# Antibody Fv changes against a molybdopterin synthase sulfur carrier subunit

The target is the molybdopterin synthase sulfur carrier subunit from Bursaphelenchus.

Target sequence (residues written without a prefix): MPVKVLLFGKAAELAGKKETFLEVHGEIRYETLLSNVFDSLPELNTIRENCVIAVDQKYGSTNEWFHIKDNTEIAIIPPLSGG

Starting Fv (H: heavy chain, L: light chain, each numbered sequentially): VH: EVQLQESGPSLVKPSQTLSLTCSVTGDSVTYRAQSWIRKFPGNKLEYMGYIDVIGSTYYHPSLKSRISITRDTSKNQYYLQLNSVTTEDTATYYCASGQNSVWGAGTTVTVSS VL: DIVLTQSPATLSVTPGDSVSLSCRASQSVSSLLHWYQQKSHESPRLLIKYATTLESGIPSRFSGSGSGTDFTLSINSVETEDFGMYFCQQLYDLPFTFGGGTKLEIK

Computed backbone of the complex, before any changes:
Amino acid sequence: MPVKVLLFGKAAELAGKKETFLEVHGEIRYETLLSNVFDSLPELNTIRENCVIAVDQKYGSTNEWFHIKDNTEIAIIPPLSGG
Amino acid sequence: EVQLQESGPSLVKPSQTLSLTCSVTGDSVTYRAQSWIRKFPGNKLEYMGYIDVIGSTYYHPSLKSRISITRDTSKNQYYLQLNSVTTEDTATYYCASGQNSVWGAGTTVTVSS
Amino acid sequence: DIVLTQSPATLSVTPGDSVSLSCRASQSVSSLLHWYQQKSHESPRLLIKYATTLESGIPSRFSGSGSGTDFTLSINSVETEDFGMYFCQQLYDLPFTFGGGTKLEIK
Repeated sequence: MPVKVLLFGKAAELAGKKETFLEVHGEIRYETLLSNVFDSLPELNTIRENCVIAVDQKYGSTNEWFHIKDNTEIAIIPPLSGG
Repeated sequence: EVQLQESGPSLVKPSQTLSLTCSVTGDSVTYRAQSWIRKFPGNKLEYMGYIDVIGSTYYHPSLKSRISITRDTSKNQYYLQLNSVTTEDTATYYCASGQNSVWGAGTTVTVSS
Repeated sequence: DIVLTQSPATLSVTPGDSVSLSCRASQSVSSLLHWYQQKSHESPRLLIKYATTLESGIPSRFSGSGSGTDFTLSINSVETEDFGMYFCQQLYDLPFTFGGGTKLEIK
């Protein structure tokens, strides 16, 4: 089952959509989730090093494990420029 | 284990359409973006374009008027169509996935009368 | 298009030598650069992803370094199976261009 992916800011601009669905399943580390997202959507590459992936509204961190289910929501949060 | 295999003609006449198939096993064609890359005589590699997991395509600007990349999820296959070929399209054609961690074996296509 | 310049074009070495291959980008590509090996009659094989990350199954004698515009692939103690072509590819901006390659050959 594809999992809902929300795209914010620059991510939405690059993808041309605010929402999409990806095939991401099961037990996965943050780094692997990051790779799967960008392997699926190469148009997002320019923001890869500075974006954060959130799972069910919680920002992911390096080495964290997630259990991705059919009702999981993934968010691609690009870098903010207001700094 | 993901594997990709190109298939199609090895010889195409000028002005015809080149059609290639990439067959994927071990993974769904919808799990990763699928790209086509070609290698010219003289070892020059050219990134031709991709189709991403949601079906959006990118084409190299120099090819945009004559290239099409499509997929068939029921057959687990991706396709390249290149219209109006010339001898300059003679190359080895590769399909690749995952920004490009997995490559097919390649298929050599000669465009000649 | 971002141009990748690889040097040297050909590198002749004896097995056991340590070597470095250069890839220089015409503008910053951050760390979004991959290295590939292609032996005669084979398809390209991913060695290093994102400038420094060794792909699973690749021997530890391969390593990558650099970011921005200057990248290096290093092979510590070249083995006979390492001879062939090496390409870099940037994945920062479309089209995802390749370098012209470095041929690693036996001296």

All structures and binding outcomes here are computed predictions, and none has been measured in an assay.

Mutant 1 is H:Q99->N/L:S30->N. H:Q99, in CDR-H3, hydrogen bonds to N45 and the F38 backbone and rests against P42, while L:S30, in CDR-L1, hydrogen bonds to E49. Predicted affinity goes up, and both changes are carried forward. H:N99 keeps its hydrogen bonds and trades the P42 contact for a bond to D39; L:N30 simply lies against E49. The shorter amide may fit this helical stretch of the target better, though the two changes are not tested separately.

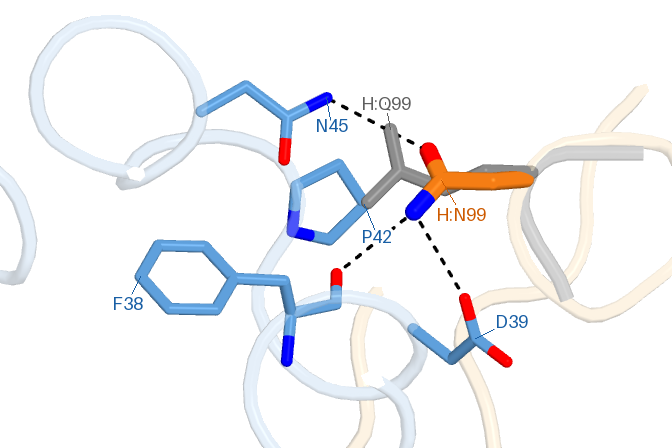
H:Q99->N beside F38, D39, P42 and N45, with the old side chain gray, the new one orange and target residues blue. These views use one predicted model apiece and draw its polar contacts as dashes; a bond that most other predictions lack is treated as absent in the text.

Mutant 2 is H:A33->I/H:Y50->I. H:A33, in CDR-H1, makes a backbone-to-backbone hydrogen bond with D39, and H:Y50, in CDR-H2, bonds to the side chain and backbone of E43. Both touch P42. The pair greatly weakens predicted binding compared with the best design so far. No reliable complex emerges, so the cause is uncertain. A branched side chain may crowd the space at H:33, and isoleucine cannot replace the tyrosine's hydroxyl.

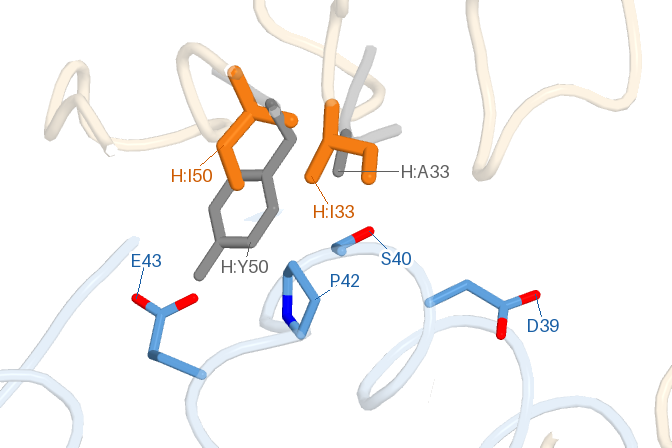
H:A33->I/H:Y50->I with D39, S40, P42 and E43.

Mutant 3 is H:Y50->R/L:Y50->D. The heavy-chain tyrosine contacts P42 and E43, and the light-chain one, in CDR-L2, lies against R48. Relative to the best design so far, the pair is likely to be very detrimental to binding. The antibody cannot be placed with confidence. Each new charge is opposite to that of a nearby target residue, but this apparently does not make up for losing the aromatic rings.

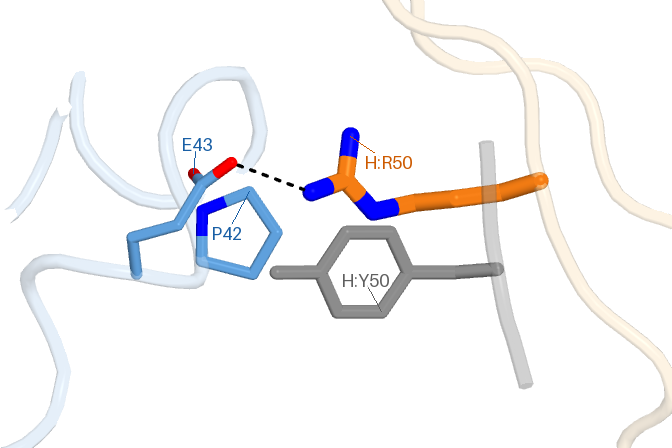
H:Y50->R next to P42 and E43.

Mutant 4 is H:R32->K/H:D52->Q/H:V53->P. H:R32, in CDR-H1, touches D39 and hydrogen bonds to N36. In CDR-H2, H:D52 touches L41 and sits near the like-charged E43, while H:V53 contacts L22 and forms a backbone hydrogen bond with S40. Predicted affinity rises, and all three changes join the best design so far. H:Q52 bonds to K17 and E43, plausibly turning a repulsion into an attraction. H:P53 loses the backbone bond but still nestles against L22 and S40, and H:K32 keeps only D39. Elsewhere, H:A33 gains contact with S40, L:Y92 gains backbone hydrogen bonds with T46, and H:I54 leaves L41. The credit belongs to the set.

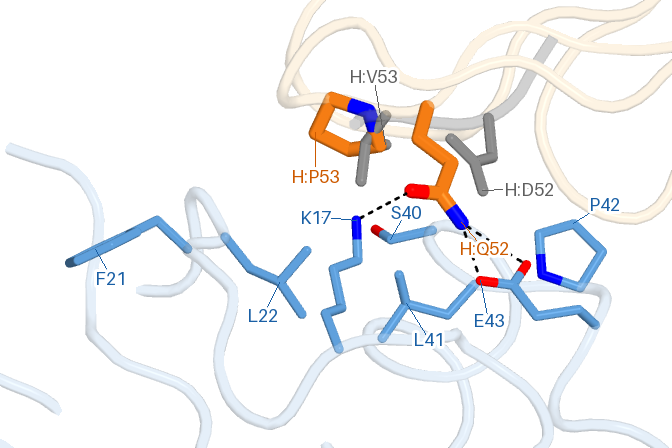
H:D52->Q/H:V53->P among K17, L22, S40, L41 and E43.

Mutant 5 is H:N99->F/L:Y50->H. H:N99 hydrogen bonds to D39, N45 and the F38 backbone, and L:Y50 now bonds to R48 as well as lying against it. These changes sharply weaken predicted binding. There is no trustworthy model of the complex. Phenylalanine is bulky and cannot make the amide's hydrogen bonds, which may be the trouble, although the smaller ring at L:50 could also contribute.

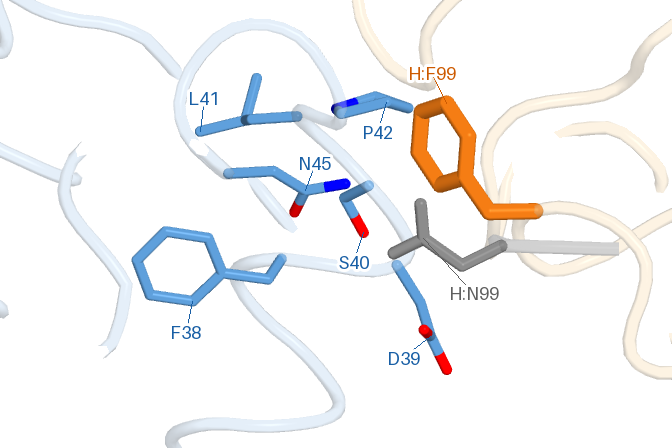
H:N99->F laid onto the earlier design's pose, near F38, D39, P42 and N45.

Mutant 6 is H:K32->R, restoring the starting residue where lysine touches D39. The change is likely neutral for binding, and the lysine stays. The arginine forms a salt bridge with D39 and a hydrogen bond to N36, yet these bring no clear predicted gain. This suggests that the improvement in mutant 4 comes from CDR-H2.

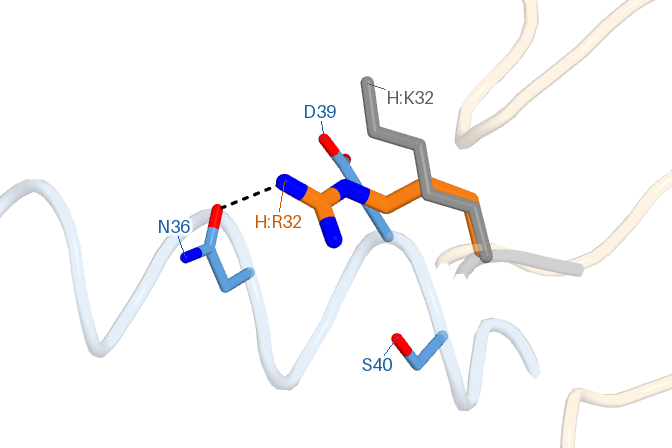
H:K32->R with N36, D39 and S40.

Mutant 7 is H:S56->A/L:Y50->F/L:F96->G. H:S56, in CDR-H2, only grazes K17, L:Y50 bonds to R48, and L:F96, in CDR-L3, rests against P42. Predicted affinity drops steeply against the best design so far. No dependable binding arrangement is found. Glycine removes the whole ring beside P42 and phenylalanine removes the hydroxyl near R48, and either loss could matter.

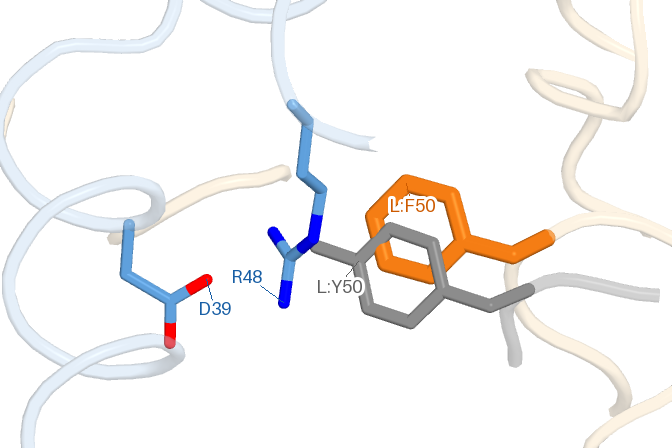
L:Y50->F near D39 and R48.

Mutant 8 is H:G98->Y/L:F96->L. H:G98, in CDR-H3, has marginal contact with D39, and L:F96 meets P42. The pair is predicted to weaken binding severely. The complex is too uncertain to read contacts from. Tyrosine may not fit where glycine sits, and leucine lacks the flat aromatic face that typically stacks well on proline.

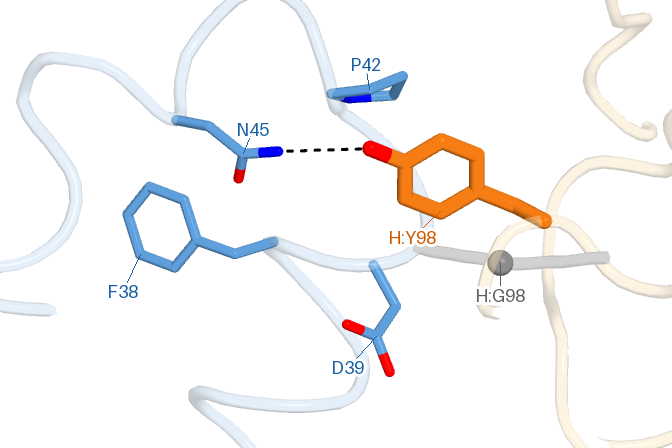
H:G98->Y with F38, D39, P42 and N45.

Mutant 9 is H:S56->N/L:Y50->W/L:F96->L, at the positions facing K17, R48 and P42 respectively. Relative to the best design so far, it is likely to be strongly detrimental to binding. H:N56 still only brushes K17, L:W50 lies against R48 without the hydrogen bond, and L:L96 has no consistent target contact. The lost P42 contact is a plausible cause, consistent with mutants 7 and 8, but L:F96 is never changed alone.

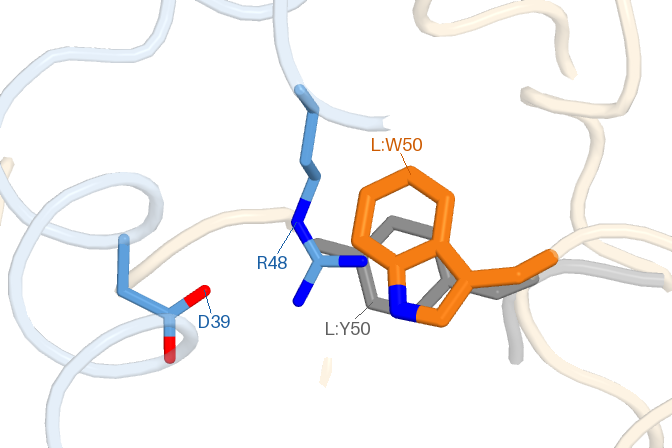
L:Y50->W beside D39 and R48.

Mutant 10 is H:P53->E/H:I54->M/H:G98->I. H:P53 sits against L22 and S40, its neighbor H:I54 touches F21, and H:G98 skims D39. Predicted affinity goes down. H:E53 keeps only L22, H:M54 keeps F21, and H:I98 reaches P42. New contacts appear from H:Q52 to the S40 backbone, L:Y50 to D39 and L:D93 to T46. However, H:Y31 and H:A33 lose their backbone hydrogen bonds to S40 and D39, and H:K32 leaves D39. Loosening the hold of CDR-H1 probably outweighs the gains.

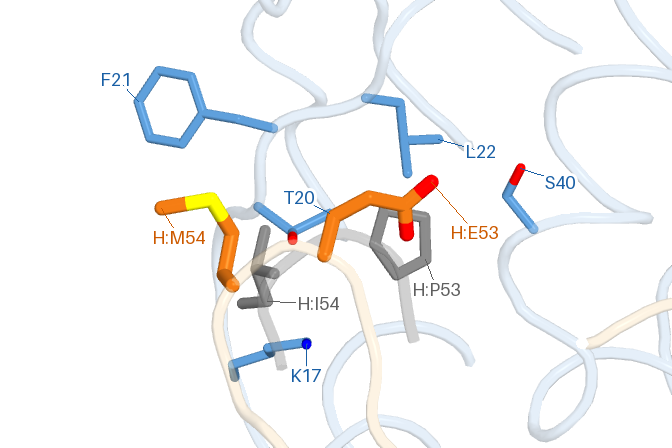
H:P53->E/H:I54->M with K17, T20, F21, L22 and S40.

Mutant 11 is H:P53->A/H:N99->R. The proline contacts L22 and S40, and the asparagine bonds to F38, D39 and N45. Together the changes greatly weaken predicted binding. The modelled placement is unreliable. Arginine could in principle pair with D39 but may be too long for this site, while alanine gives up the proline's rigidity and some of its surface.

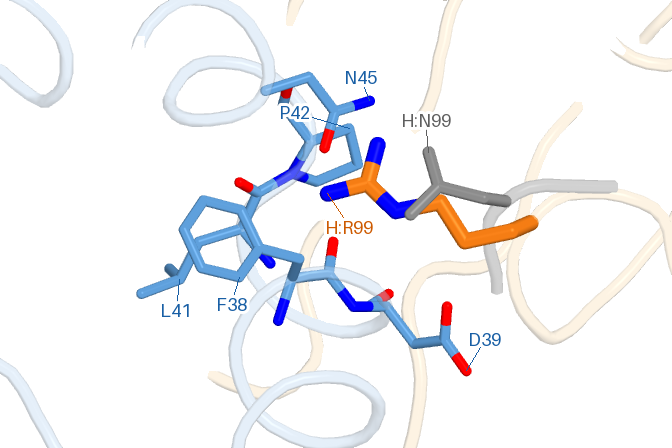
H:N99->R laid onto the earlier design's pose, near F38, D39, P42 and N45.

Mutant 12 is L:L32->Q/L:Y50->E. L:L32, in CDR-L1, touches N45, R48 and E49, and L:Y50 lies along R48 and bonds to it. Relative to the best design so far, the pair is likely detrimental to binding. L:E50 forms a salt bridge with R48 and L:Q32 bonds to the N45 backbone, but L:Q32 no longer touches E49 and L:S31 loses its hydrogen bond to that residue. The new polar contacts seem to be worth less than the close fit of leucine and tyrosine around this target loop.

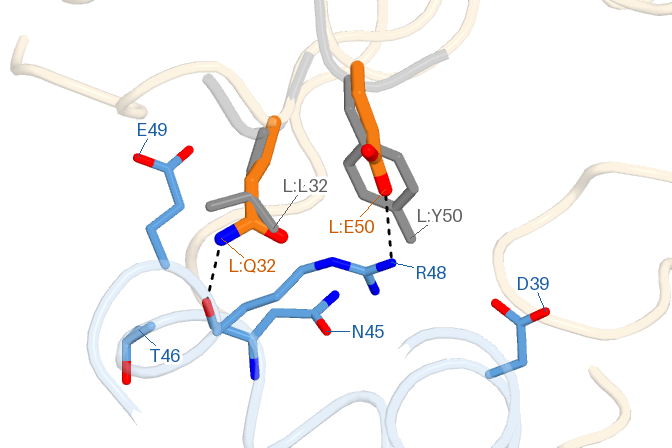
L:L32->Q/L:Y50->E among N45, T46, R48 and E49.

Mutant 13 is H:N99->D/L:L94->Y. H:N99 bonds to F38, D39 and N45, and L:L94, in CDR-L3, touches E43. Predicted affinity falls a long way. No convincing complex is obtained. Aspartate has nearly the shape of asparagine, but it cannot donate a hydrogen bond to a backbone carbonyl and would put negative charge beside D39. The larger residue at L:94 may add to the problem.

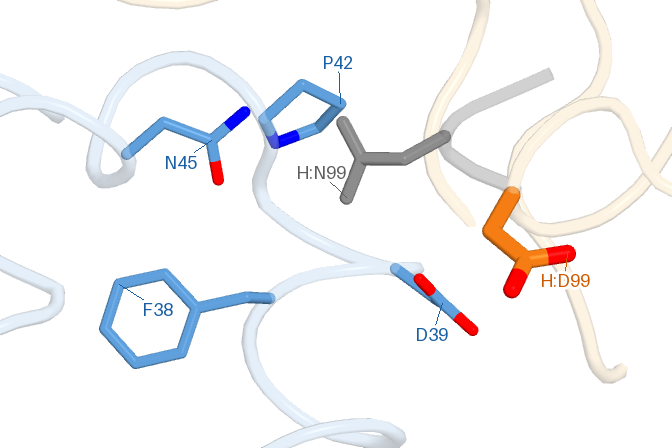
H:N99->D laid onto the earlier design's pose, with F38, D39, P42 and N45.

Mutant 14 is H:N99->S/L:L91->V/L:Y92->V. H:N99 links F38, D39 and N45. In CDR-L3, the L:L91 backbone bonds to N45, and L:Y92 lies against T46 and makes backbone hydrogen bonds with it. The set substantially weakens predicted binding. H:S99 bonds only to D39. L:V91 keeps its bond, but L:V92 touches T46 without any, and the contacts of L:S31 with E49 and L:L32 with R48 disappear. Serine is probably too short to span the asparagine's partners, and the light chain's hold loosens as well.

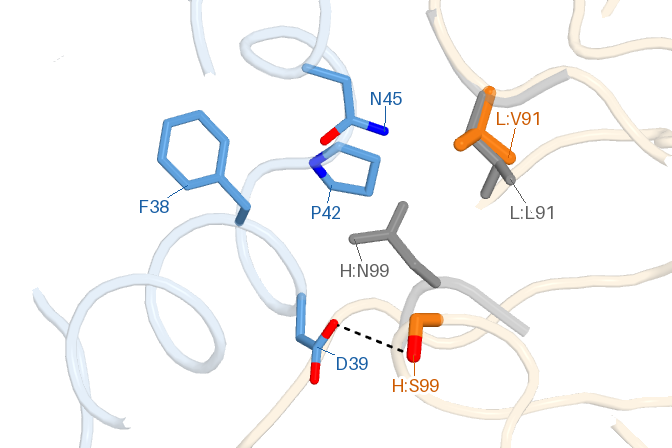
H:N99->S/L:L91->V near F38, D39, P42 and N45.

Mutant 15 is H:S56->D, where the serine is just within reach of K17. The change is likely beneficial for binding, and it becomes part of the best design so far. H:D56 forms a salt bridge with K17, and H:Q52 gains contact with L41. Because this is a single change, the gain can be assigned to it. The charge probably matters, since the similarly sized asparagine in mutant 9 hardly engages K17, and no established contact has to be sacrificed.

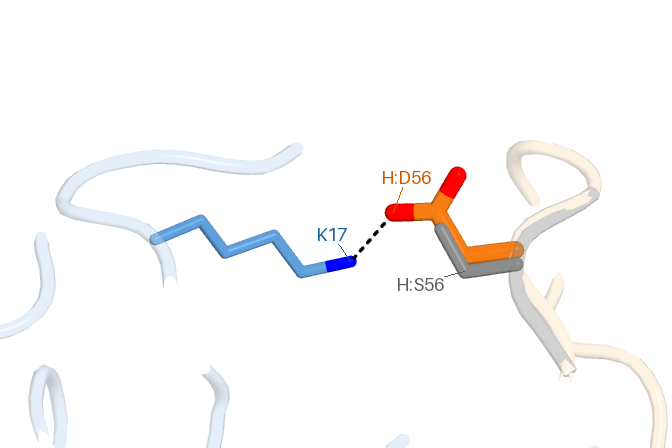
H:S56->D with K17.

Mutant 16 is H:Q52->D/H:D56->S/H:S101->Y. H:Q52 bonds to K17 and E43 and touches L41, H:D56 pairs with K17, and H:S101, in CDR-H3, has no lasting target contact. Predicted affinity goes down sharply from the best design so far. H:D52 takes over the salt bridge to K17 but again sits near E43, and H:S56 scarcely reaches K17. H:Y101 bonds to D39 and L:D93 touches T46, while H:Y50 loses its bond to the E43 backbone and L:Y92 loses a backbone bond to T46. The acid appears better placed at H:56, away from E43, although the new tyrosine may share the blame.

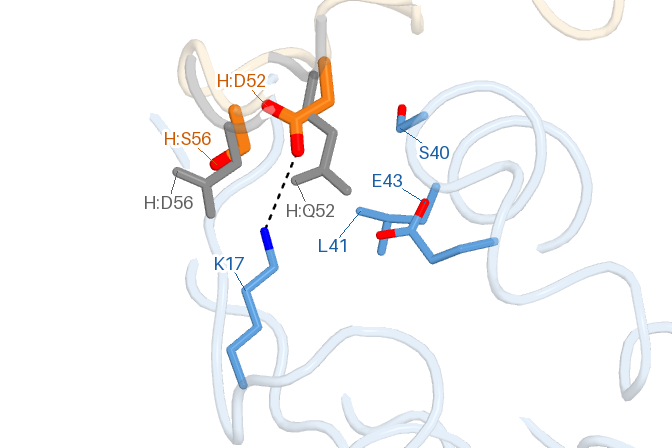
H:Q52->D/H:D56->S with K17, S40, L41 and E43.

Mutant 17 is H:K32->R, now alongside H:D56, with the lysine still touching D39. The change has essentially no effect on predicted binding, and lysine is retained. As in mutant 6, arginine adds a salt bridge to D39 and a hydrogen bond to N36. The contacts do not explain why these bring no benefit.

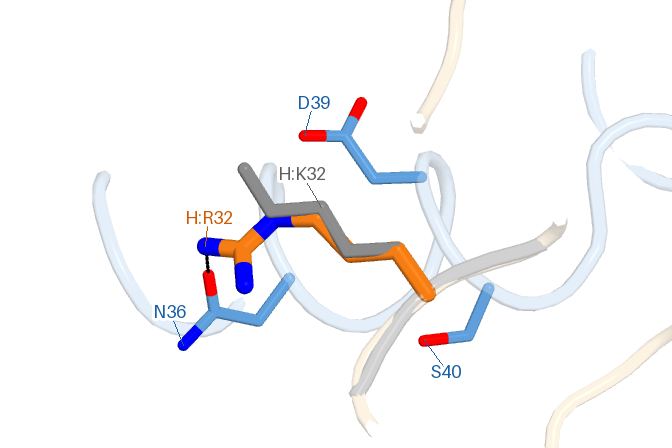
H:K32->R beside N36, D39 and S40.

The best design overall is mutant 15, which carries H:R32->K/H:D52->Q/H:V53->P/H:S56->D/H:Q99->N/L:S30->N. It is predicted to bind far better than the starting Fv, and its interface is modelled with confidence.

Final sequence: VH: EVQLQESGPSLVKPSQTLSLTCSVTGDSVTYKAQSWIRKFPGNKLEYMGYIQPIGDTYYHPSLKSRISITRDTSKNQYYLQLNSVTTEDTATYYCASGNNSVWGAGTTVTVSS VL: DIVLTQSPATLSVTPGDSVSLSCRASQSVNSLLHWYQQKSHESPRLLIKYATTLESGIPSRFSGSGSGTDFTLSINSVETEDFGMYFCQQLYDLPFTFGGGTKLEIK

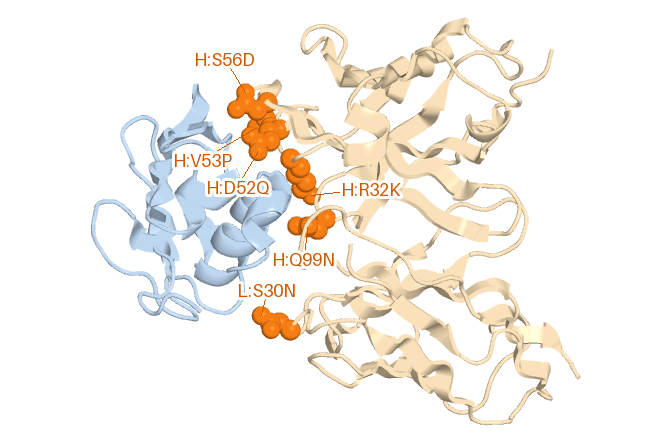
The whole final complex, with the target pale blue, the antibody pale orange and side chains that differ from the start as orange spheres.

The predictions favor a binder centered on the target's F38 to N45 stretch. P42 is surrounded by the small H:A33 and the aromatic H:Y50 and L:F96, and a short, neutral amide at H:99 links F38, D39 and N45. Backbone hydrogen bonds from H:Y31, H:A33, L:L91 and L:Y92 hold S40, D39, N45 and T46. On one flank, the favored arrangement is a neutral amide at H:52 between K17 and E43, an acid at H:56 for K17, and nonpolar H:P53 and H:I54 against L22 and F21. On the other, it is tyrosine at L:50 against R48, with L:L32 at N45 and L:S31 bonding to E49. Lysine and arginine serve about equally at H:32.

The predictions argue against acids near E43 or D39, bulky residues at H:33, H:98 or H:99, and replacing the aromatic residues at H:50, L:50 or L:96, even with a complementary charge. These cautions come from combined changes, so they are less certain for any one position. The clearest predicted gain from a single change is a salt bridge added at a barely used position, leaving the central contacts intact.